Nanobody replacements against a PemK/MazF toxin

A glutamate on a helix of the target meets all three binding loops (CDRs) of the starting nanobody. The target is a PemK/MazF family toxin from a type II toxin-antitoxin system of Bacilli. All structures and changes in binding here come from computation, not measurement.

Target: MSSNSQFIGELRTSRFKYFDVKTNKLAFKSRPVLIVGCEKEVGPCDFTVLPVSTISNPANIIPDFDIFISMQEFPTLNLSRDSYCRTSKVSTVHSKDVGTKKIATLKDIYPELYHEIQTKFNLFSNSLF

Starting binder: EVQLQASGGGLVQPGGSLRLSCAASGISISRATMSWYRQAPGKQREVVATIASTGVTYYQDSVEGRFTISRDMAKNTVYLQMNSLKPEDTAVYFCNAYALNGKRGFYWGQGTQVTVSS

Numbering runs sequentially along each chain, without an antibody scheme, making that glutamate E112. Replaced residues belong to the binder, and the partners they touch belong to the target. Each variant is made from, and compared with, the incumbent: the best design so far.

In CDR1, R31 grazes E112, while F106 in CDR3 rests against E73 and F74. Would you keep the R31N/F106L variant or drop it?

Result: Drop it; predicted binding suffers badly. No reliable complex emerges, and neither replacement can be singled out.

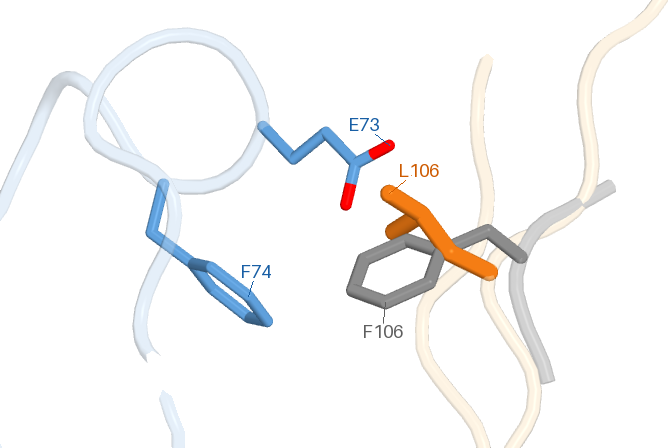
F106L beside target E73 and F74, with the old side chain gray, the new one orange and target residues blue. The close-ups each come from a single predicted structure, whose polar contacts are dashed; the discussion ignores those that don't recur across predictions.

V56 in CDR2 skims D108 and I109; L100 in CDR3 lies against E112 and E116. Is V56I/L100Y a help, a hindrance or neither?

Result: A predicted help, and the new incumbent. I56 settles against D108, and Y100 adds H115. Broader coverage may outweigh the loss of binder T54's hydrogen bond to the D108 backbone and binder Y98's contact with Y110.

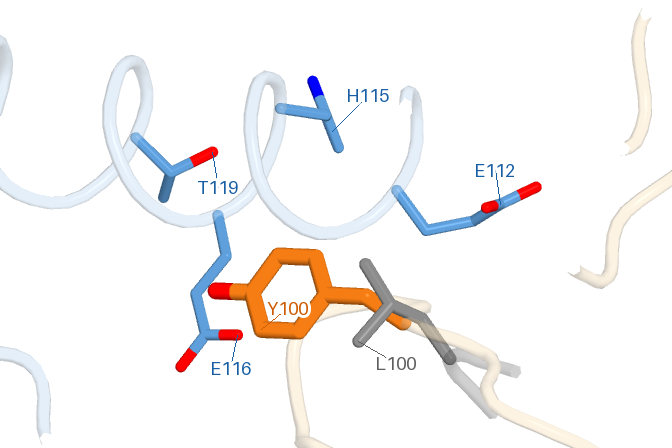
L100Y with target E112, H115, E116 and T119.

In CDR2, T50 scarcely reaches T76 and I109, while Y58 leans on both. Should you worry that T50R/Y58R might wreck binding?

Result: Yes, binding is predicted to worsen sharply, with no dependable placement. Two long, charged side chains probably suit this partly hydrophobic patch poorly.

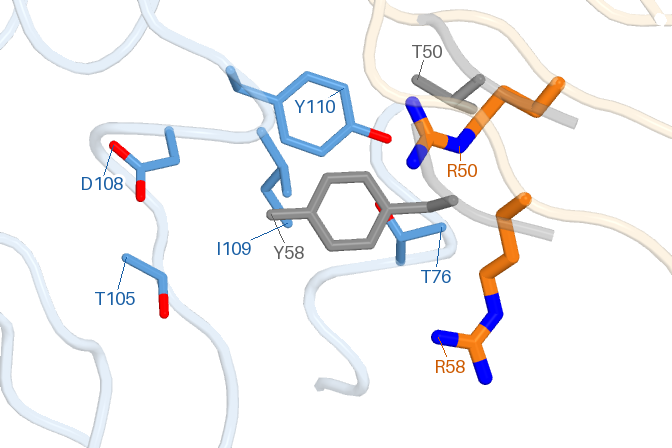
T50R/Y58R near target T76, D108 and I109.

R31 grazes E112; Y98 in CDR3 contacts F74, E112 and L113 and hydrogen-bonds to E116. Keep R31K/Y98K or drop it?

Result: Either way; predicted binding hardly shifts, so the incumbent stays. K31 still grazes E112. K98 contacts E73, F74 and Y110 and hydrogen-bonds to the E73 backbone, perhaps compensating for the lost ring.

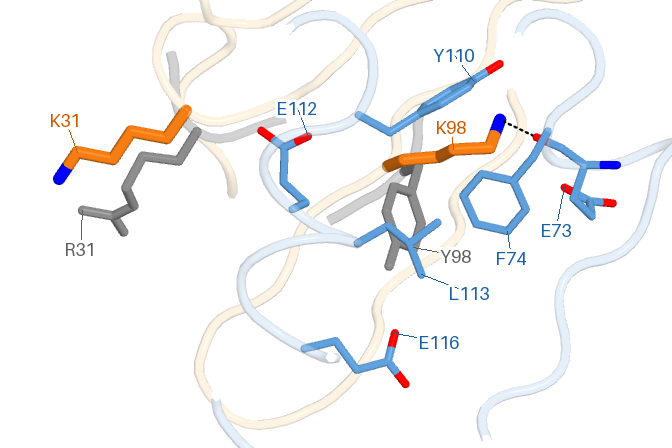
R31K/Y98K with target E73, F74, Y110 and E112.

S53 in CDR2 hydrogen-bonds to E112, as Y98 does to E116. What is your verdict on S53A/Y98F: help, hindrance or neither?

Result: A major hindrance in the prediction, leaving no trustworthy structure. Both replacements remove a hydroxyl, so losing bonds to the glutamates is a plausible cause.

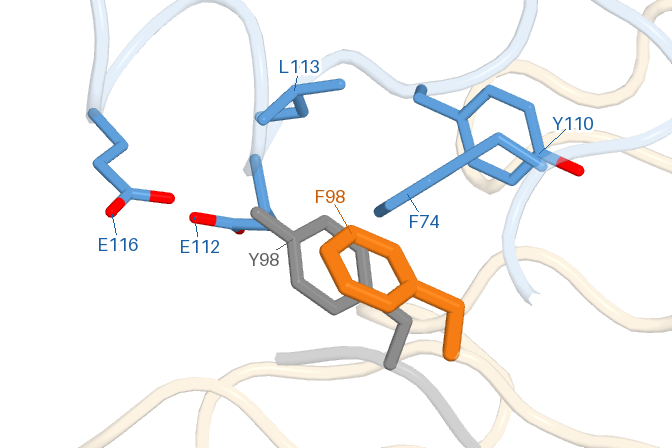
Y98F among target F74, E112, L113 and E116.

T50 skims T76 and I109; Y100 covers E112, H115 and E116. Is T50I/Y100F cause for worry?

Result: No, it is expected to enhance binding and becomes the incumbent. I50 now presses against T76 and I109, and F100 adds T119. Both replacements make the side chain less polar, which may improve packing, though their contributions cannot be separated.

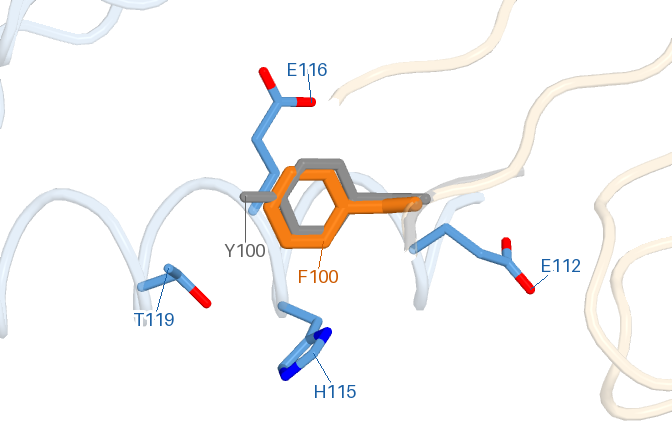
Y100F beside target E112, H115, E116 and T119.

A52 in CDR2 sits against I109; Y98 hydrogen-bonds to E116 and the L113 backbone. Would you keep A52V/Y98R?

Result: Drop it; modelled binding falls steeply, and the binder's position is uncertain. Valine may crowd I109, or arginine may fit where tyrosine sat less well than lysine does.

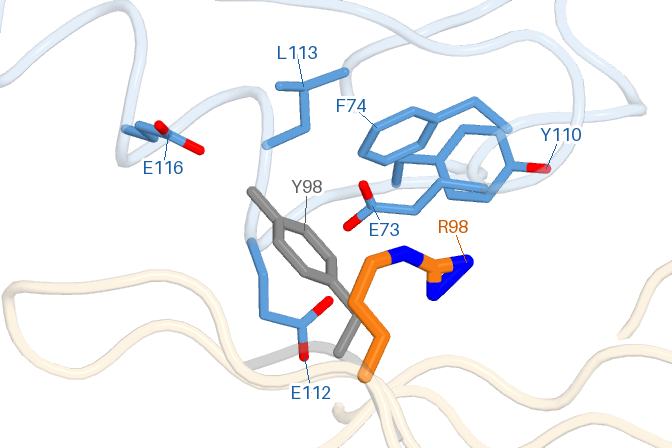
Y98R with target F74, L113 and E116.

T33 in CDR1 touches Y110 and hydrogen-bonds to E112; F100 lies along the helix from E112 to T119. Does T33Q/F100L help, hinder or do neither?

Result: It greatly hinders predicted binding, yielding no convincing complex. Glutamine may be too long for threonine's bond, and leucine probably covers less helix.

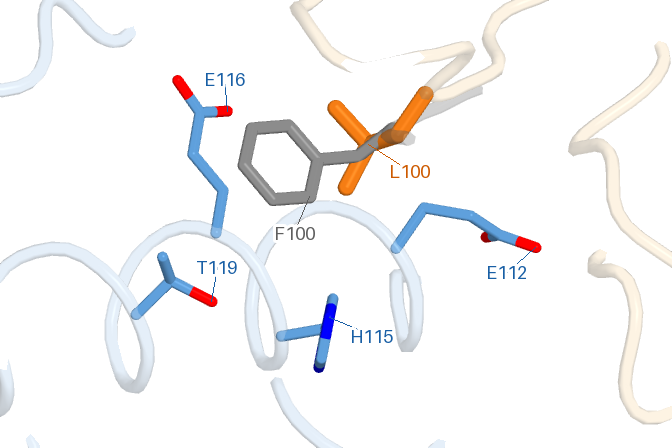
F100L near target E112, H115, E116 and T119.

Y58 rests on T76, and Y98 nestles among F74, E112 and L113. Should Y58N/Y98R worry you?

Result: Yes, computed binding is much worse. No reliable arrangement appears, possibly because two aromatic packing surfaces vanish together.

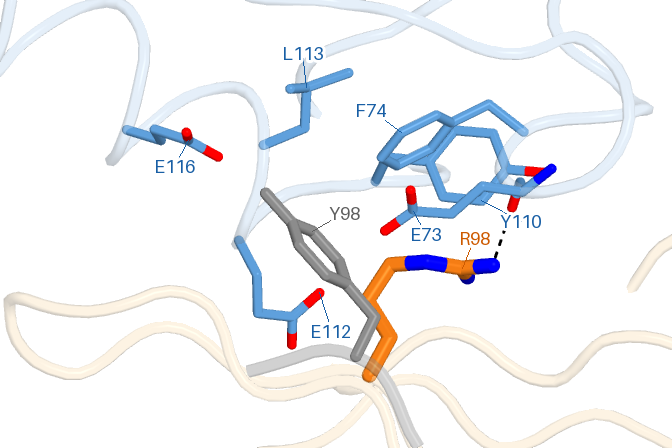
Y98R among target F74, E112 and L113.

F100 spans E112, H115, E116 and T119, while F106 touches E73. Keep F100W/F106R or drop it?

Result: Drop it; predicted binding suffers greatly. W100 retains the same partners, and R106 gains a salt bridge and backbone hydrogen bond with E73, although binder Y98 loses its bond to the L113 backbone. These contacts do not explain so large a decline.

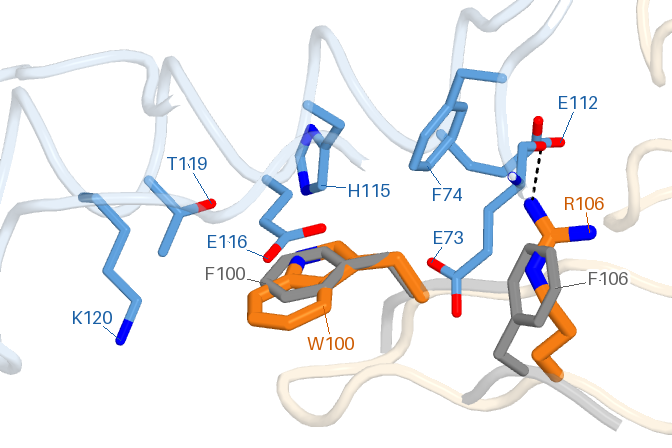
F100W/F106R with target E73, F74, H115 and E116.

In CDR1, A32 brushes E112, while T33 hydrogen-bonds to it and touches Y110. Is A32V/T33V a help, a hindrance or neither?

Result: A severe predicted hindrance, with no dependable fit. Valine resembles threonine in shape but lacks its hydroxyl, so the E112 bond may matter; extra bulk at 32 could also contribute.

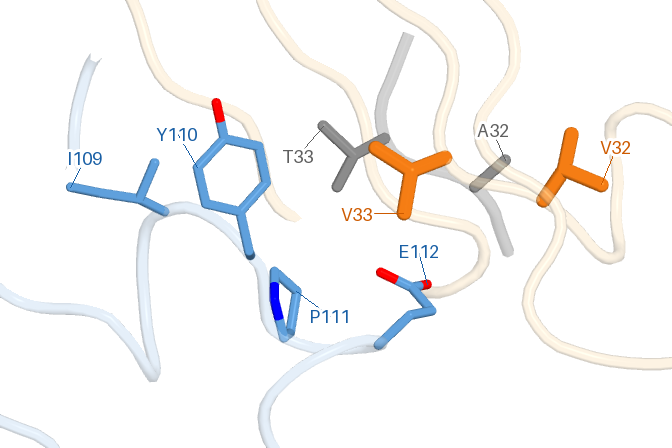
A32V/T33V beside target I109, Y110, P111 and E112.

Y98 hydrogen-bonds to E116. R104 in CDR3 forms a salt bridge with that glutamate, touches F74 and hydrogen-bonds to the F68 backbone. Should you fear for binding with Y98N/R104F?

Result: Yes, it is predicted to worsen drastically, and no credible complex forms. Phenylalanine cannot reproduce arginine's polar links, and asparagine may be too short to reach E116.

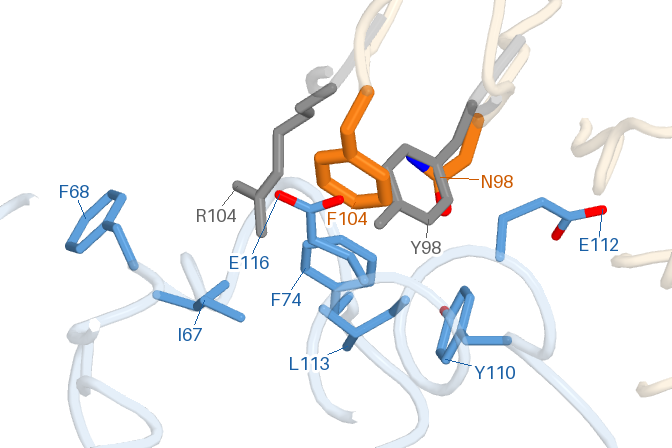
Y98N/R104F near target F68, F74 and E116.

I56 lies against D108, and F106 against E73. Would you keep I56V/F106L or drop it?

Result: Keep it; predicted binding improves, making this the incumbent. The restored V56 meets I109, a plausible hydrophobic match, and L106 retains E73. The earlier R31N/F106L setback may therefore reflect R31N or the different surrounding sequence.

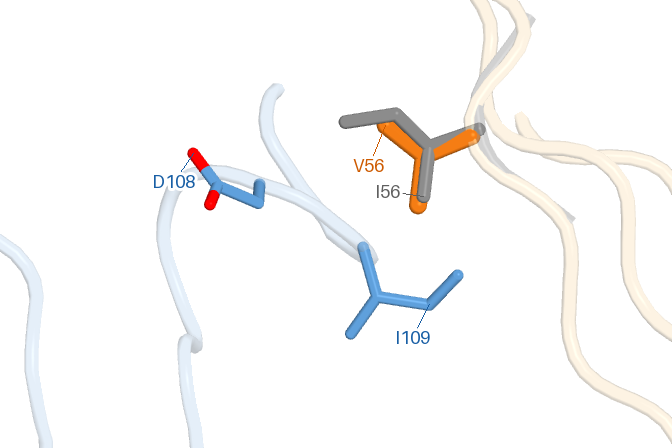
I56V with target D108 and I109.

I50 contacts I109, and L106 contacts E73. Your verdict on I50T/L106F: help, hindrance or neither?

Result: A large hindrance to modelled binding. T50 still meets I109, and F106 touches both E73 and F74, so the contacts offer no clear explanation. Threonine may simply be a poorer hydrophobic partner.

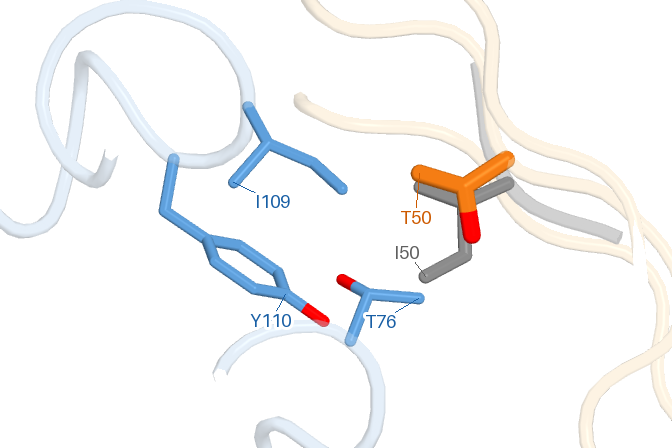
I50T beside target T76, I109 and Y110.

R31 and A32 only brush E112. Is there reason to worry about R31Y/A32R?

Result: Yes, binding is predicted to be far weaker, with no trustworthy placement. A positive charge at 31 may matter, given that lysine is tolerated, or a bulky residue at 32 may distort CDR1.

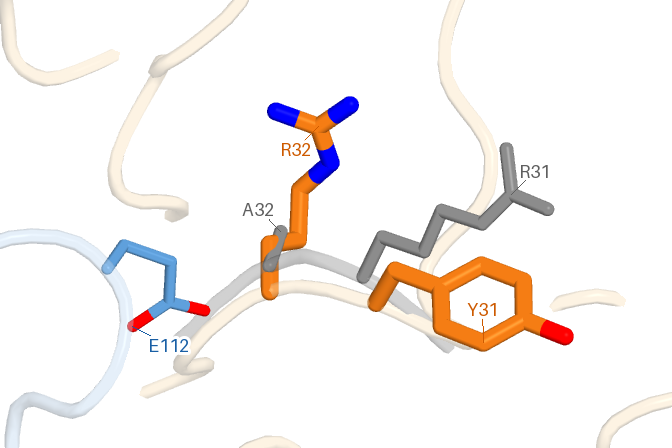
R31Y/A32R near target E112.

F100 covers the helix around H115, while R104 links F68, F74 and E116. Keep F100L/R104S or drop it?

Result: Drop it; computed binding suffers heavily, and the complex is uncertain. Shortening both side chains probably sacrifices helix coverage along with the salt bridge.

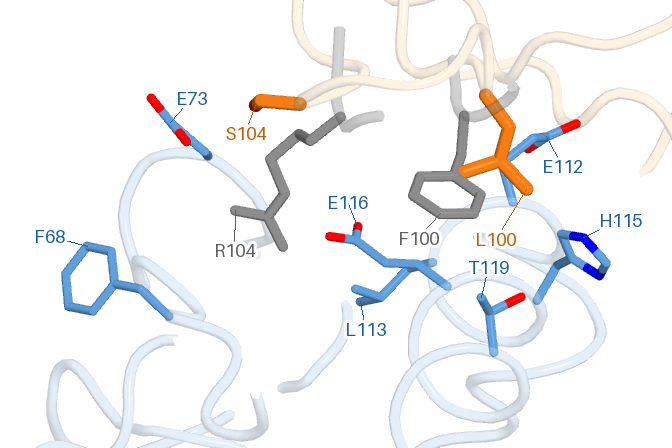
F100L/R104S with target F68, H115, E116 and T119.

I50 rests on I109, and F100 on E112, H115, E116 and T119. Does I50T/F100Y help, hinder or do neither?

Result: It strongly hinders predicted binding. Both positions keep their partners, and binder Y37 gains contact with target P75, so lost contacts are no explanation. Burying two added hydroxyls may be costly.

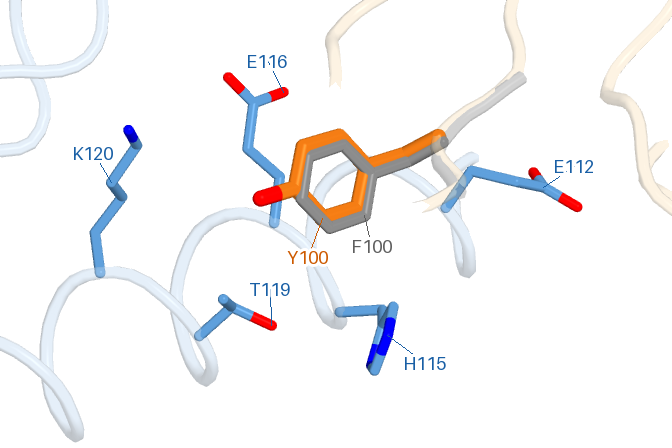
F100Y beside target E112, H115, E116 and T119.

The best design overall carries T50I/L100F/F106L and is predicted to bind far better than the start, with a confidently modelled interface.

Final binder: EVQLQASGGGLVQPGGSLRLSCAASGISISRATMSWYRQAPGKQREVVAIIASTGVTYYQDSVEGRFTISRDMAKNTVYLQMNSLKPEDTAVYFCNAYAFNGKRGLYWGQGTQVTVSS

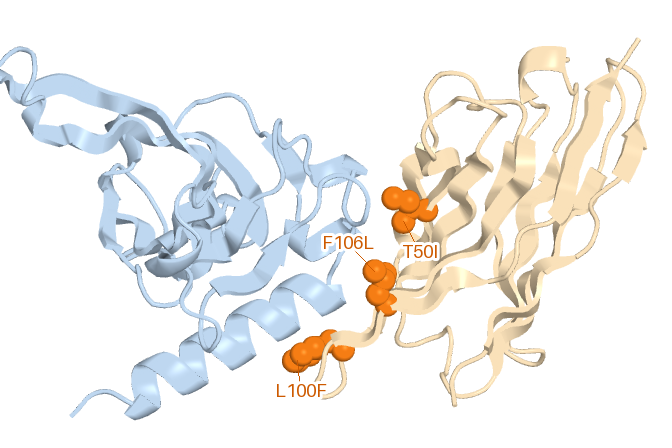
The final complex, with the target pale blue, the binder pale orange and side chains differing from the start as orange spheres.

Against this target, the predictions favor hydrophobic packing around a few polar anchors. On the binder, that means I50, A52 and V56 against target I109, phenylalanine at 100 along the helix, and leucine at 106 beside target E73. The likely anchors are the hydroxyls of binder T33 and S53 for target E112, and binder Y98 and R104 for target E116, although lysine at 98 is tolerated alongside R31K.

The predictions disfavor stripping those polar groups, enlarging binder position 32, losing the positive charge at 31, or adding arginines merely because the site is acidic. Since replacements come in pairs throughout, each single-position preference remains an inference.